Designing a minibinder against nucleoside-triphosphatase DRJ56_06120

Target, nucleoside-triphosphatase DRJ56_06120 from the TACK group (possibly one domain of it): MRSGTPRGGAPKILVTGRPGIGKTTVVRRVAELCSRAGLKAGGMVTYEVREGGRRVGFKILDLMTGEEGVLAWVGLPGRLRVGRYTVSLEGLEGVGVRAIRRALEGADVVIIDEIGPMELYSEEFKRAVEDALASDKPVVATIHVRADRYPFCRRVKSTPGVKVYTVTLSNRNALPRVIFSELSSLLRG

Starting binder: MSLPEQLAEVLVELSDAVARGVDGREVRDAKRRLKALLARLPAADDFETELRDRLRWYLRNEGRMSRGERKRRLNALIDFANDYAR

Predicted structure:
Amino acid sequence: MRSGTPRGGAPKILVTGRPGIGKTTVVRRVAELCSRAGLKAGGMVTYEVREGGRRVGFKILDLMTGEEGVLAWVGLPGRLRVGRYTVSLEGLEGVGVRAIRRALEGADVVIIDEIGPMELYSEEFKRAVEDALASDKPVVATIHVRADRYPFCRRVKSTPGVKVYTVTLSNRNALPRVIFSELSSLLRG
Amino acid sequence: MSLPEQLAEVLVELSDAVARGVDGREVRDAKRRLKALLARLPAADDFETELRDRLRWYLRNEGRMSRGERKRRLNALIDFANDYAR
Repeated sequence: MRSGTPRGGAPKILVTGRPGIGKTTVVRRVAELCSRAGLKAGGMVTYEVREGGRRVGFKILDLMTGEEGVLAWVGLPGRLRVGRYTVSLEGLEGVGVRAIRRALEGADVVIIDEIGPMELYSEEFKRAVEDALASDKPVVATIHVRADRYPFCRRVKSTPGVKVYTVTLSNRNALPRVIFSELSSLLRG
Repeated sequence: MSLPEQLAEVLVELSDAVARGVDGREVRDAKRRLKALLARLPAADDFETELRDRLRWYLRNEGRMSRGERKRRLNALIDFANDYAR
């Protein structure tokens, strides 16, 4: 009898690669594939905001509710900075962390975009990532290309069962279906 | 502040000066500061090496670019420097 298969067999997938290579596009495409298959994808995705061709900040979208919040912006007051951007813990925790928690409660797949320098200012974010990785739900997350510089990210990448894909120009169009196939094969099993 | 972050700040100053289209003094001063910071960049990993190489290419070639092209390329360099800054 082999009923003692370990818990947490749900796929835990990290997507990394150079800025601008298409990591967010890959995970958004995975979410679209999930939706077409009748699976609910939840969690947080981030996107940049531009004024006159210059990037001024980043926002967070809750995939399940459509709620948005500010992740980071030029010119905001505060000490939590990455480059020119001041990080908003209010937006990150109030929208982003809550989006992850909502997905853990009610989604079939948890999306986290991105595990990166801005998000790492939040202890609540780090705890939500740890809980997602420990859960029985499939997780697809993007992780910063320089993740190895951060002790938290090294621990995330070293989590047993985590699989890491590096996005390149040659594979970025195919990766969404590769990732979705891994998610759907386990969900069917 | 890391050198890539300092470079990003000077790149913003340069991009703003180019966009205003005013007296070339602001552009020359920002370029001087950019070159000074660039000379200090250790290029210790692949990303710093690429940043250095992109900045050197821009500086060699910007004299042949329109104002619009300079602005677009500087904005991309700002993004690149900030994406790799801590």

All structures and outcomes here are computed, not measured, with each effect inferred by comparing predicted interfaces.

1. What do Phe47→Asp in binder helix 3 and Asn75→Gln in helix 4 do together? Result: Predicted affinity falls sharply from the starting design, which remains the current lead. Phe47 rests against target Val145 and Arg146, and Asn75 hydrogen-bonds to target Arg54. The variant cannot be placed reliably on the target. Trading a nonpolar ring for a charge may be costly, but either substitution could be responsible.

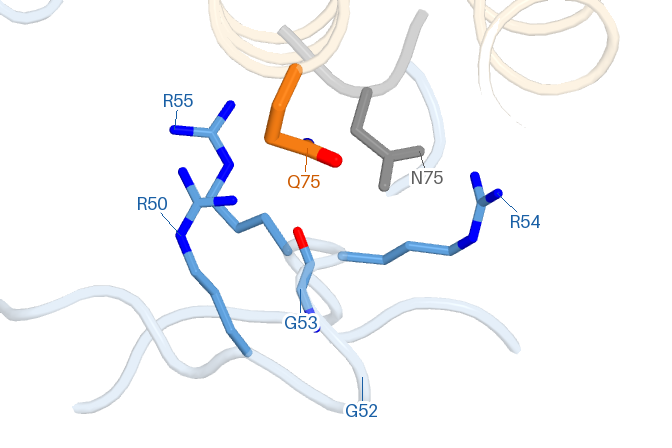
Asn75→Gln near target Arg50, Arg54 and Arg55, with the old side chain gray, the new one orange and target residues blue. Each close-up shows one of several predicted models, with close polar atoms joined by dashes; some don't hold up in repeat predictions, and the text doesn't count them.

2. How does the binder fare with Glu5→Ala and Val12→Ile, both in helix 1? Result: It is predicted to bind worse. In the current lead, Glu5 lies against target Gly83 and hydrogen-bonds to its backbone, while Val12 leans on target Arg84. Alanine cannot make that side-chain bond and isoleucine adds bulk, but their effects cannot be separated, and the variant's position is uncertain.

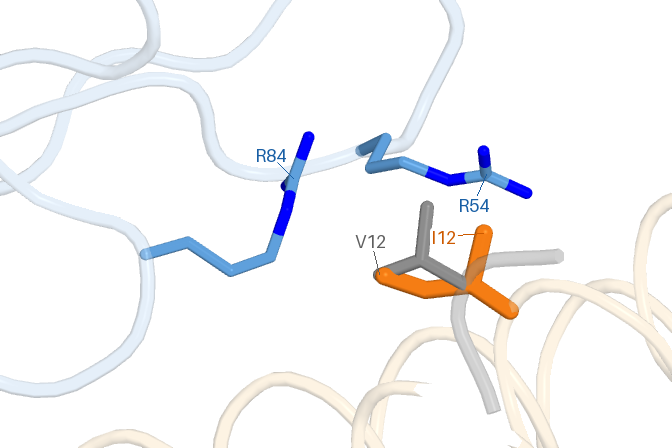
Val12→Ile with target Arg54 and Arg84.

3. What about Val12→Leu with Glu50→Lys in helix 3? Result: Predicted affinity falls, and no dependable arrangement emerges. Glu50 forms a salt bridge with target Arg18, which lysine would be expected to repel. Leucine also changes the shape presented to target Arg84, so both substitutions are suspects.

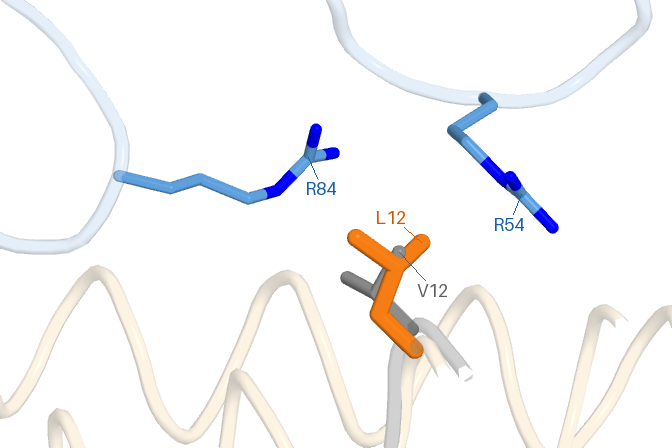
Val12→Leu with target Arg54 and Arg84.

4. What follows from Ala8→Trp in helix 1 and Asp79→Tyr in helix 4? Result: The variant is predicted to bind far worse. Ala8 only grazes target Arg84, whereas Asp79 forms salt bridges with target Arg50 and Arg55, nestling against the latter and sharing a backbone hydrogen bond with it. Lost charge or added bulk could explain the drop, though the new rings cannot be located with confidence.

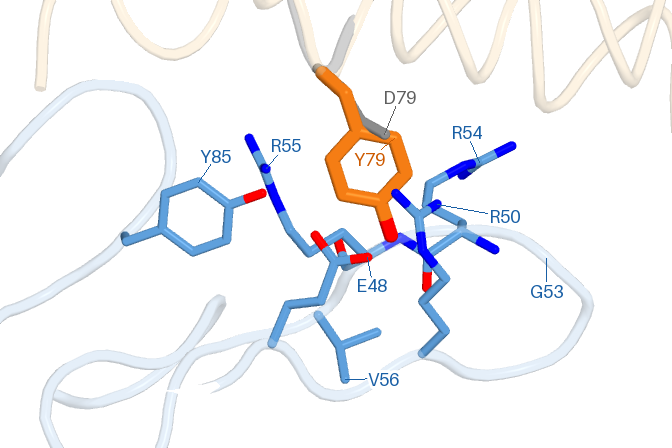
Asp79→Tyr, overlaid on the earlier design's pose, near target Arg50, Arg55 and Tyr85.

5. What does Val12→Asn do alone? Result: Predicted affinity falls, leaving the binding geometry unresolved. A polar amide is probably a poorer partner than valine for the hydrocarbon stem of target Arg84. The isoleucine and leucine variants also lost ground, so size may matter too, although each carried another substitution.

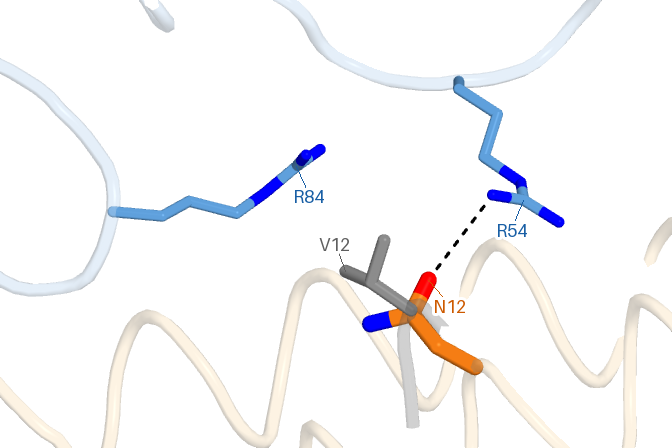
Val12→Asn with target Arg54 and Arg84.

6. How does Glu48→Ile in helix 3 compare? Result: This variant is predicted to bind worse and has no trustworthy placement. Glu48 merely brushes target Arg146, so direct contacts do not explain the loss. Its negative charge may help at a distance on this arginine-rich surface.

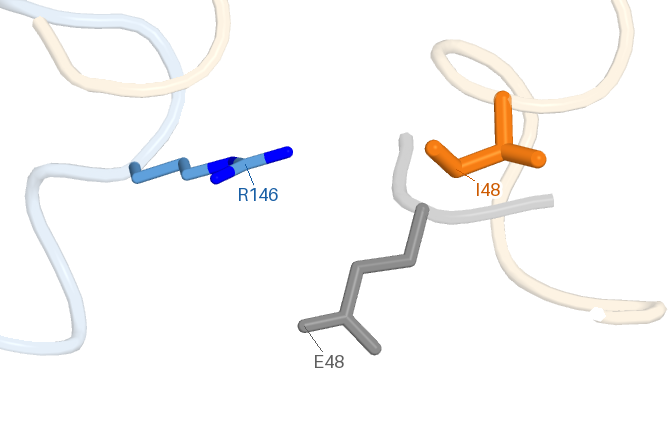
Glu48→Ile beside target Arg146.

7. What happens with Phe47→Glu and Asn75→Leu? Result: Predicted affinity falls steeply, and the complex is poorly defined. The ring that meets target Val145 and Arg146 is gone, and leucine cannot reproduce the hydrogen bond to target Arg54. As in the first variant, positions 47 and 75 change together, so neither can be singled out.

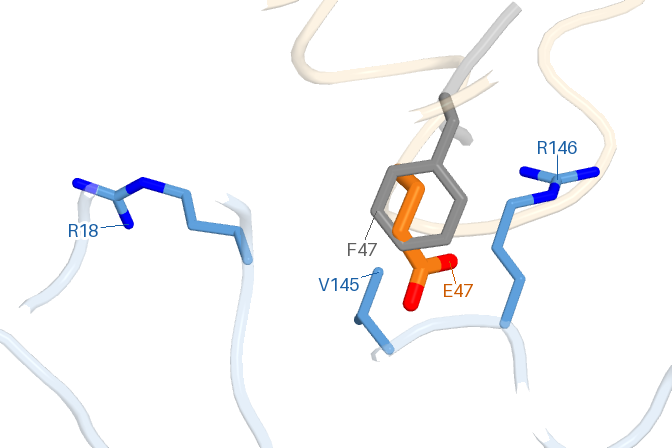
Phe47→Glu with target Arg18, Val145 and Arg146.

8. Does Glu9→Asp in helix 1 make a difference? Result: Predicted affinity is about the same, and the starting design stays the current lead. Glu9 makes only glancing contact with target Arg84, while the shorter Asp9 forms a salt bridge with it. The new pairing may add little because water competes for both charges.

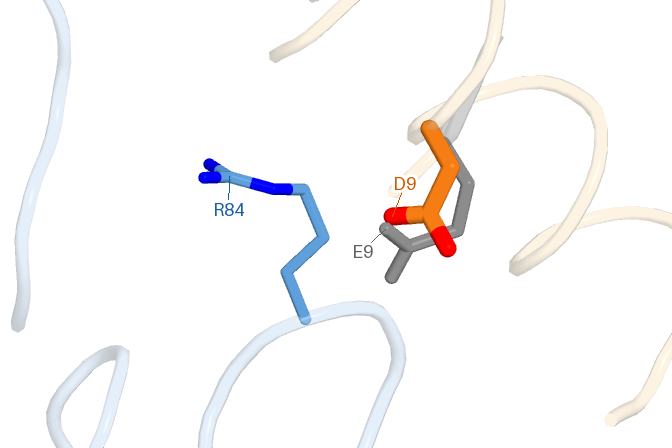
Glu9→Asp beside target Arg84.

9. What is the effect of Asp79→Glu? Result: The binder is predicted to bind much worse, with no settled position on the target. Glutamate keeps the charge but adds a methylene group. This suggests that the salt bridges to target Arg50 and Arg55 depend on aspartate's exact reach.

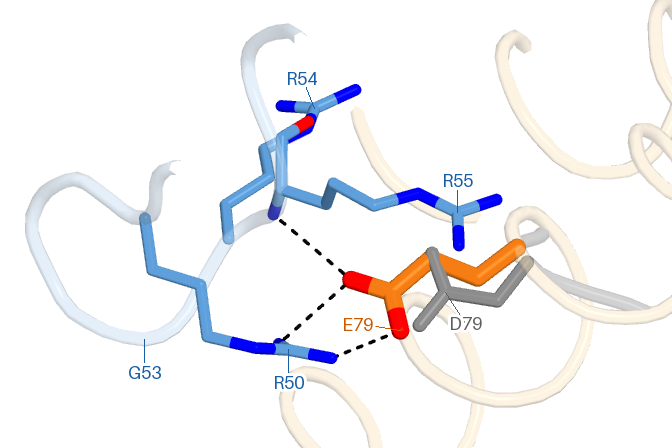
Asp79→Glu among target Arg50, Arg54 and Arg55.

10. And Asp79→Gln? Result: Predicted affinity falls a long way, again without a reliable structure. Glutamine is both longer and neutral, so it cannot form salt bridges with target Arg50 and Arg55. Taken together, the variants at position 79 point to a need for a short acidic side chain.

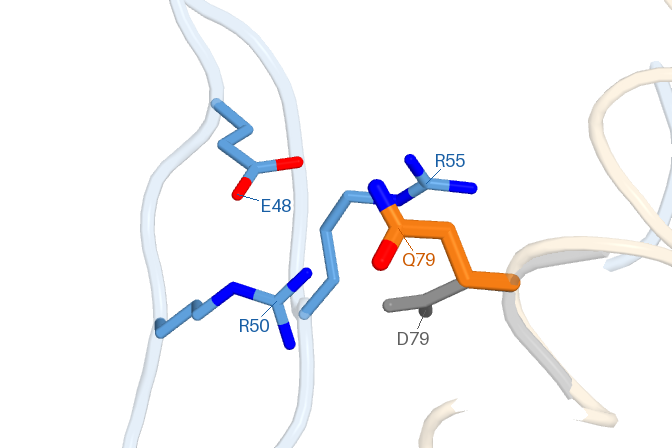
Asp79→Gln, overlaid on the earlier design's pose, with target Glu48, Arg50 and Arg55.

11. What comes of Glu5→Ser with Asn82→Glu in helix 4? Result: Predicted affinity rises greatly, and this variant becomes the current lead. Asn82 simply lay against target Arg84 and Tyr85. Glu82 forms salt bridges with target Arg55 and Arg84, and hydrogen-bonds to Tyr85 while still resting on it. Ser5 gives up the hydrogen bond to target Gly83 and hardly reaches that residue. The contacts suggest that Glu82 supplies the gain, but neither substitution is tested alone.

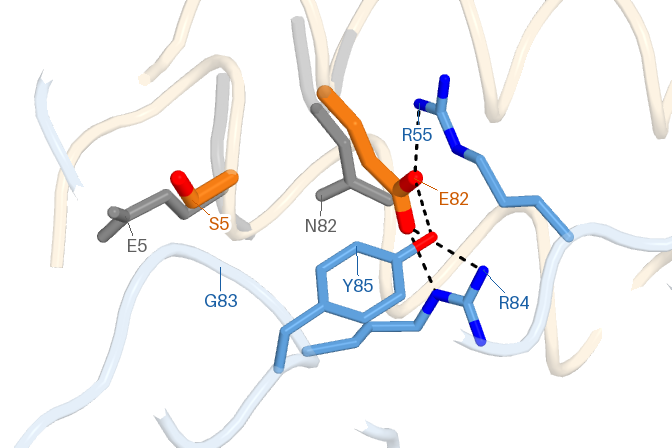
Asn82→Glu and Glu5→Ser with target Arg55, Gly83, Arg84 and Tyr85.

12. What does Arg86→Ile do at the binder's C-terminus? Result: The variant is predicted to bind far better and takes over as the current lead, retaining Ser5 and Glu82. Arg86 lay against target Phe58, Val82 and Pro117 and shared a backbone hydrogen bond with His144, but its charge sat near target Arg55. Ile86 settles against target Phe58, Val82, Tyr85 and Met118. Relieving repulsion and filling a hydrophobic patch probably outweigh the losses, which include the Phe47 contact with target Arg146 and the salt bridges from Asp45 to target Arg149 and from Glu50 to target Arg18.

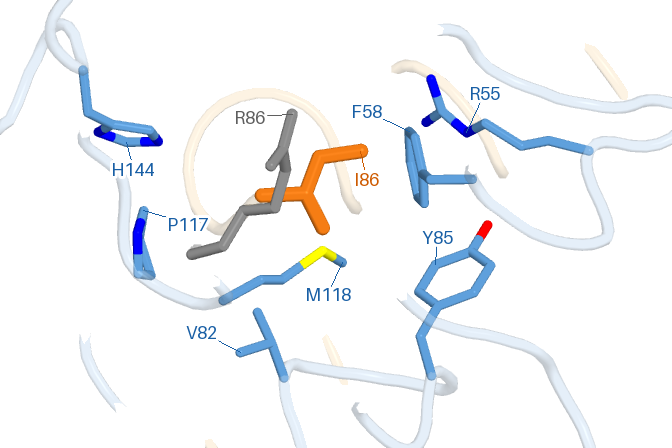
Arg86→Ile with target Arg55, Phe58, Val82, Tyr85 and Met118.

13. How does Asn75→Trp fare? Result: Predicted affinity falls relative to the current lead, where Asn75 now just rests against target Arg54. Trp75 touches both target Gly53 and Arg54, but binder Ser15 loses its hydrogen bond to that arginine. The large ring may disturb the arginine's fit against helix 1.

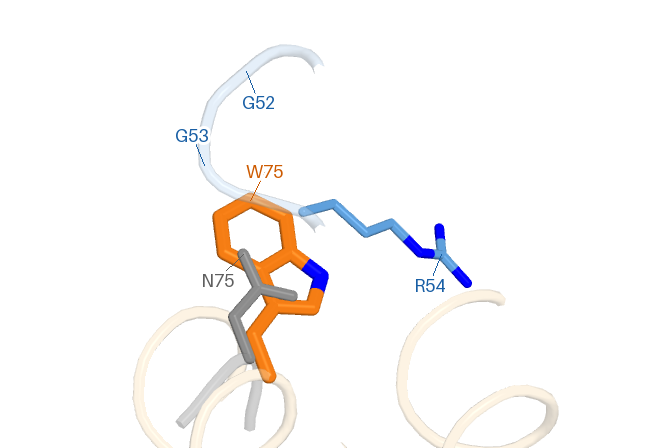
Asn75→Trp with target Gly52, Gly53 and Arg54.

14. What about Arg40→Glu in helix 2? Result: Predicted affinity is essentially unchanged, so the substitution is not kept. Neither side chain makes lasting contact with the target, which probably explains why even a charge reversal matters so little.

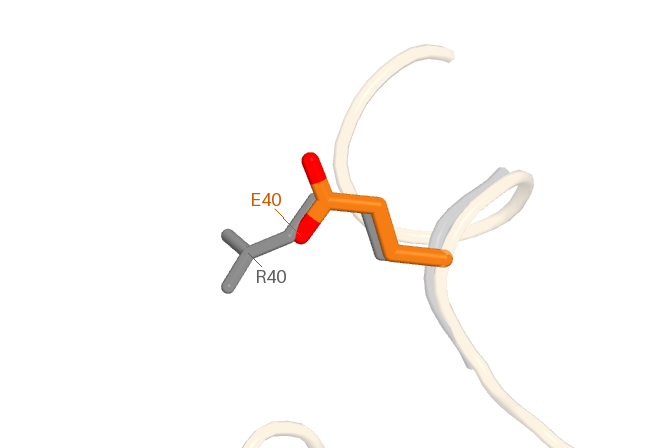
Arg40→Glu, with no target residue close enough to draw.

15. What does Tyr84→Leu in helix 4 change? Result: Predicted affinity holds roughly level, and the current lead stands. Tyr84 contacts target Pro19, Val145 and Arg146. Leu84 keeps only the contact with Arg146, including the backbone hydrogen bond. Elsewhere, Phe47 moves against target Arg18 and Pro19, Asp45 regains its salt bridge to target Arg149, and Asn75 loses touch with target Arg54. These gains and losses appear to cancel.

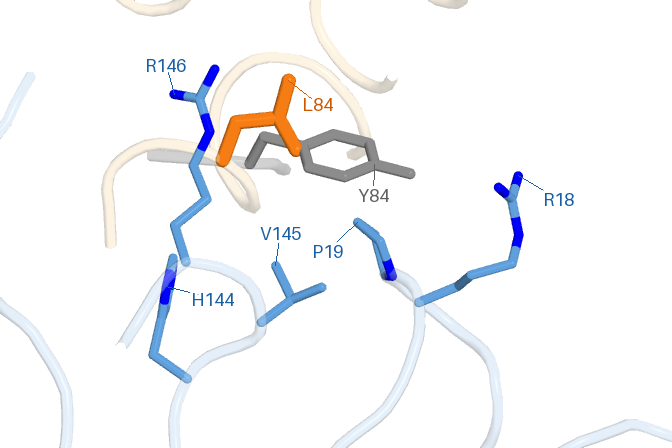
Tyr84→Leu with target Pro19, Val145 and Arg146.

The best design overall is variant 12, which carries Glu5→Ser, Asn82→Glu and Arg86→Ile. It is predicted to bind far better than the starting design, with a confidently modelled interface.

Final binder: MSLPSQLAEVLVELSDAVARGVDGREVRDAKRRLKALLARLPAADDFETELRDRLRWYLRNEGRMSRGERKRRLNALIDFAEDYAI

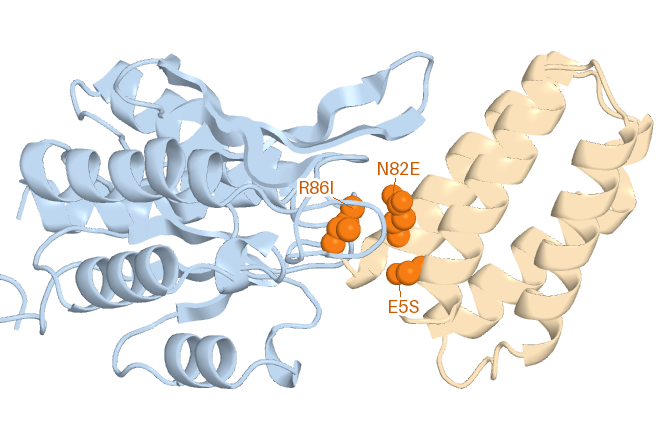
The whole final complex, with the target pale blue, the binder pale orange and the side chains that differ from the start as orange spheres.

Against this target, the predictions favor well-placed acids facing its arginines and a nonpolar residue in its hydrophobic patch. Helix 4 and the binder's C-terminus carry much of the interface. Position 79 needs aspartate for target Arg50 and Arg55, Glu82 links target Arg55, Arg84 and Tyr85, and Asp83 also pairs with target Arg55. At position 86, isoleucine suits target Phe58, Val82, Tyr85 and Met118 much better than arginine does. Position 84 accepts tyrosine or leucine beside target Arg146, which also pairs with binder Asp45.

In helix 1, the predictions favor a compact nonpolar valine at position 12 against target Arg84, where either acid serves at position 9. Ser15 and Asp16 hold target Arg54, though neither was varied. The changes to avoid are a longer side chain at 79, a positive charge near target Arg55, tryptophan at 75, asparagine at 12 and isoleucine at 48. Acids at 47 and lysine at 50 also look risky, but they appeared only alongside other substitutions.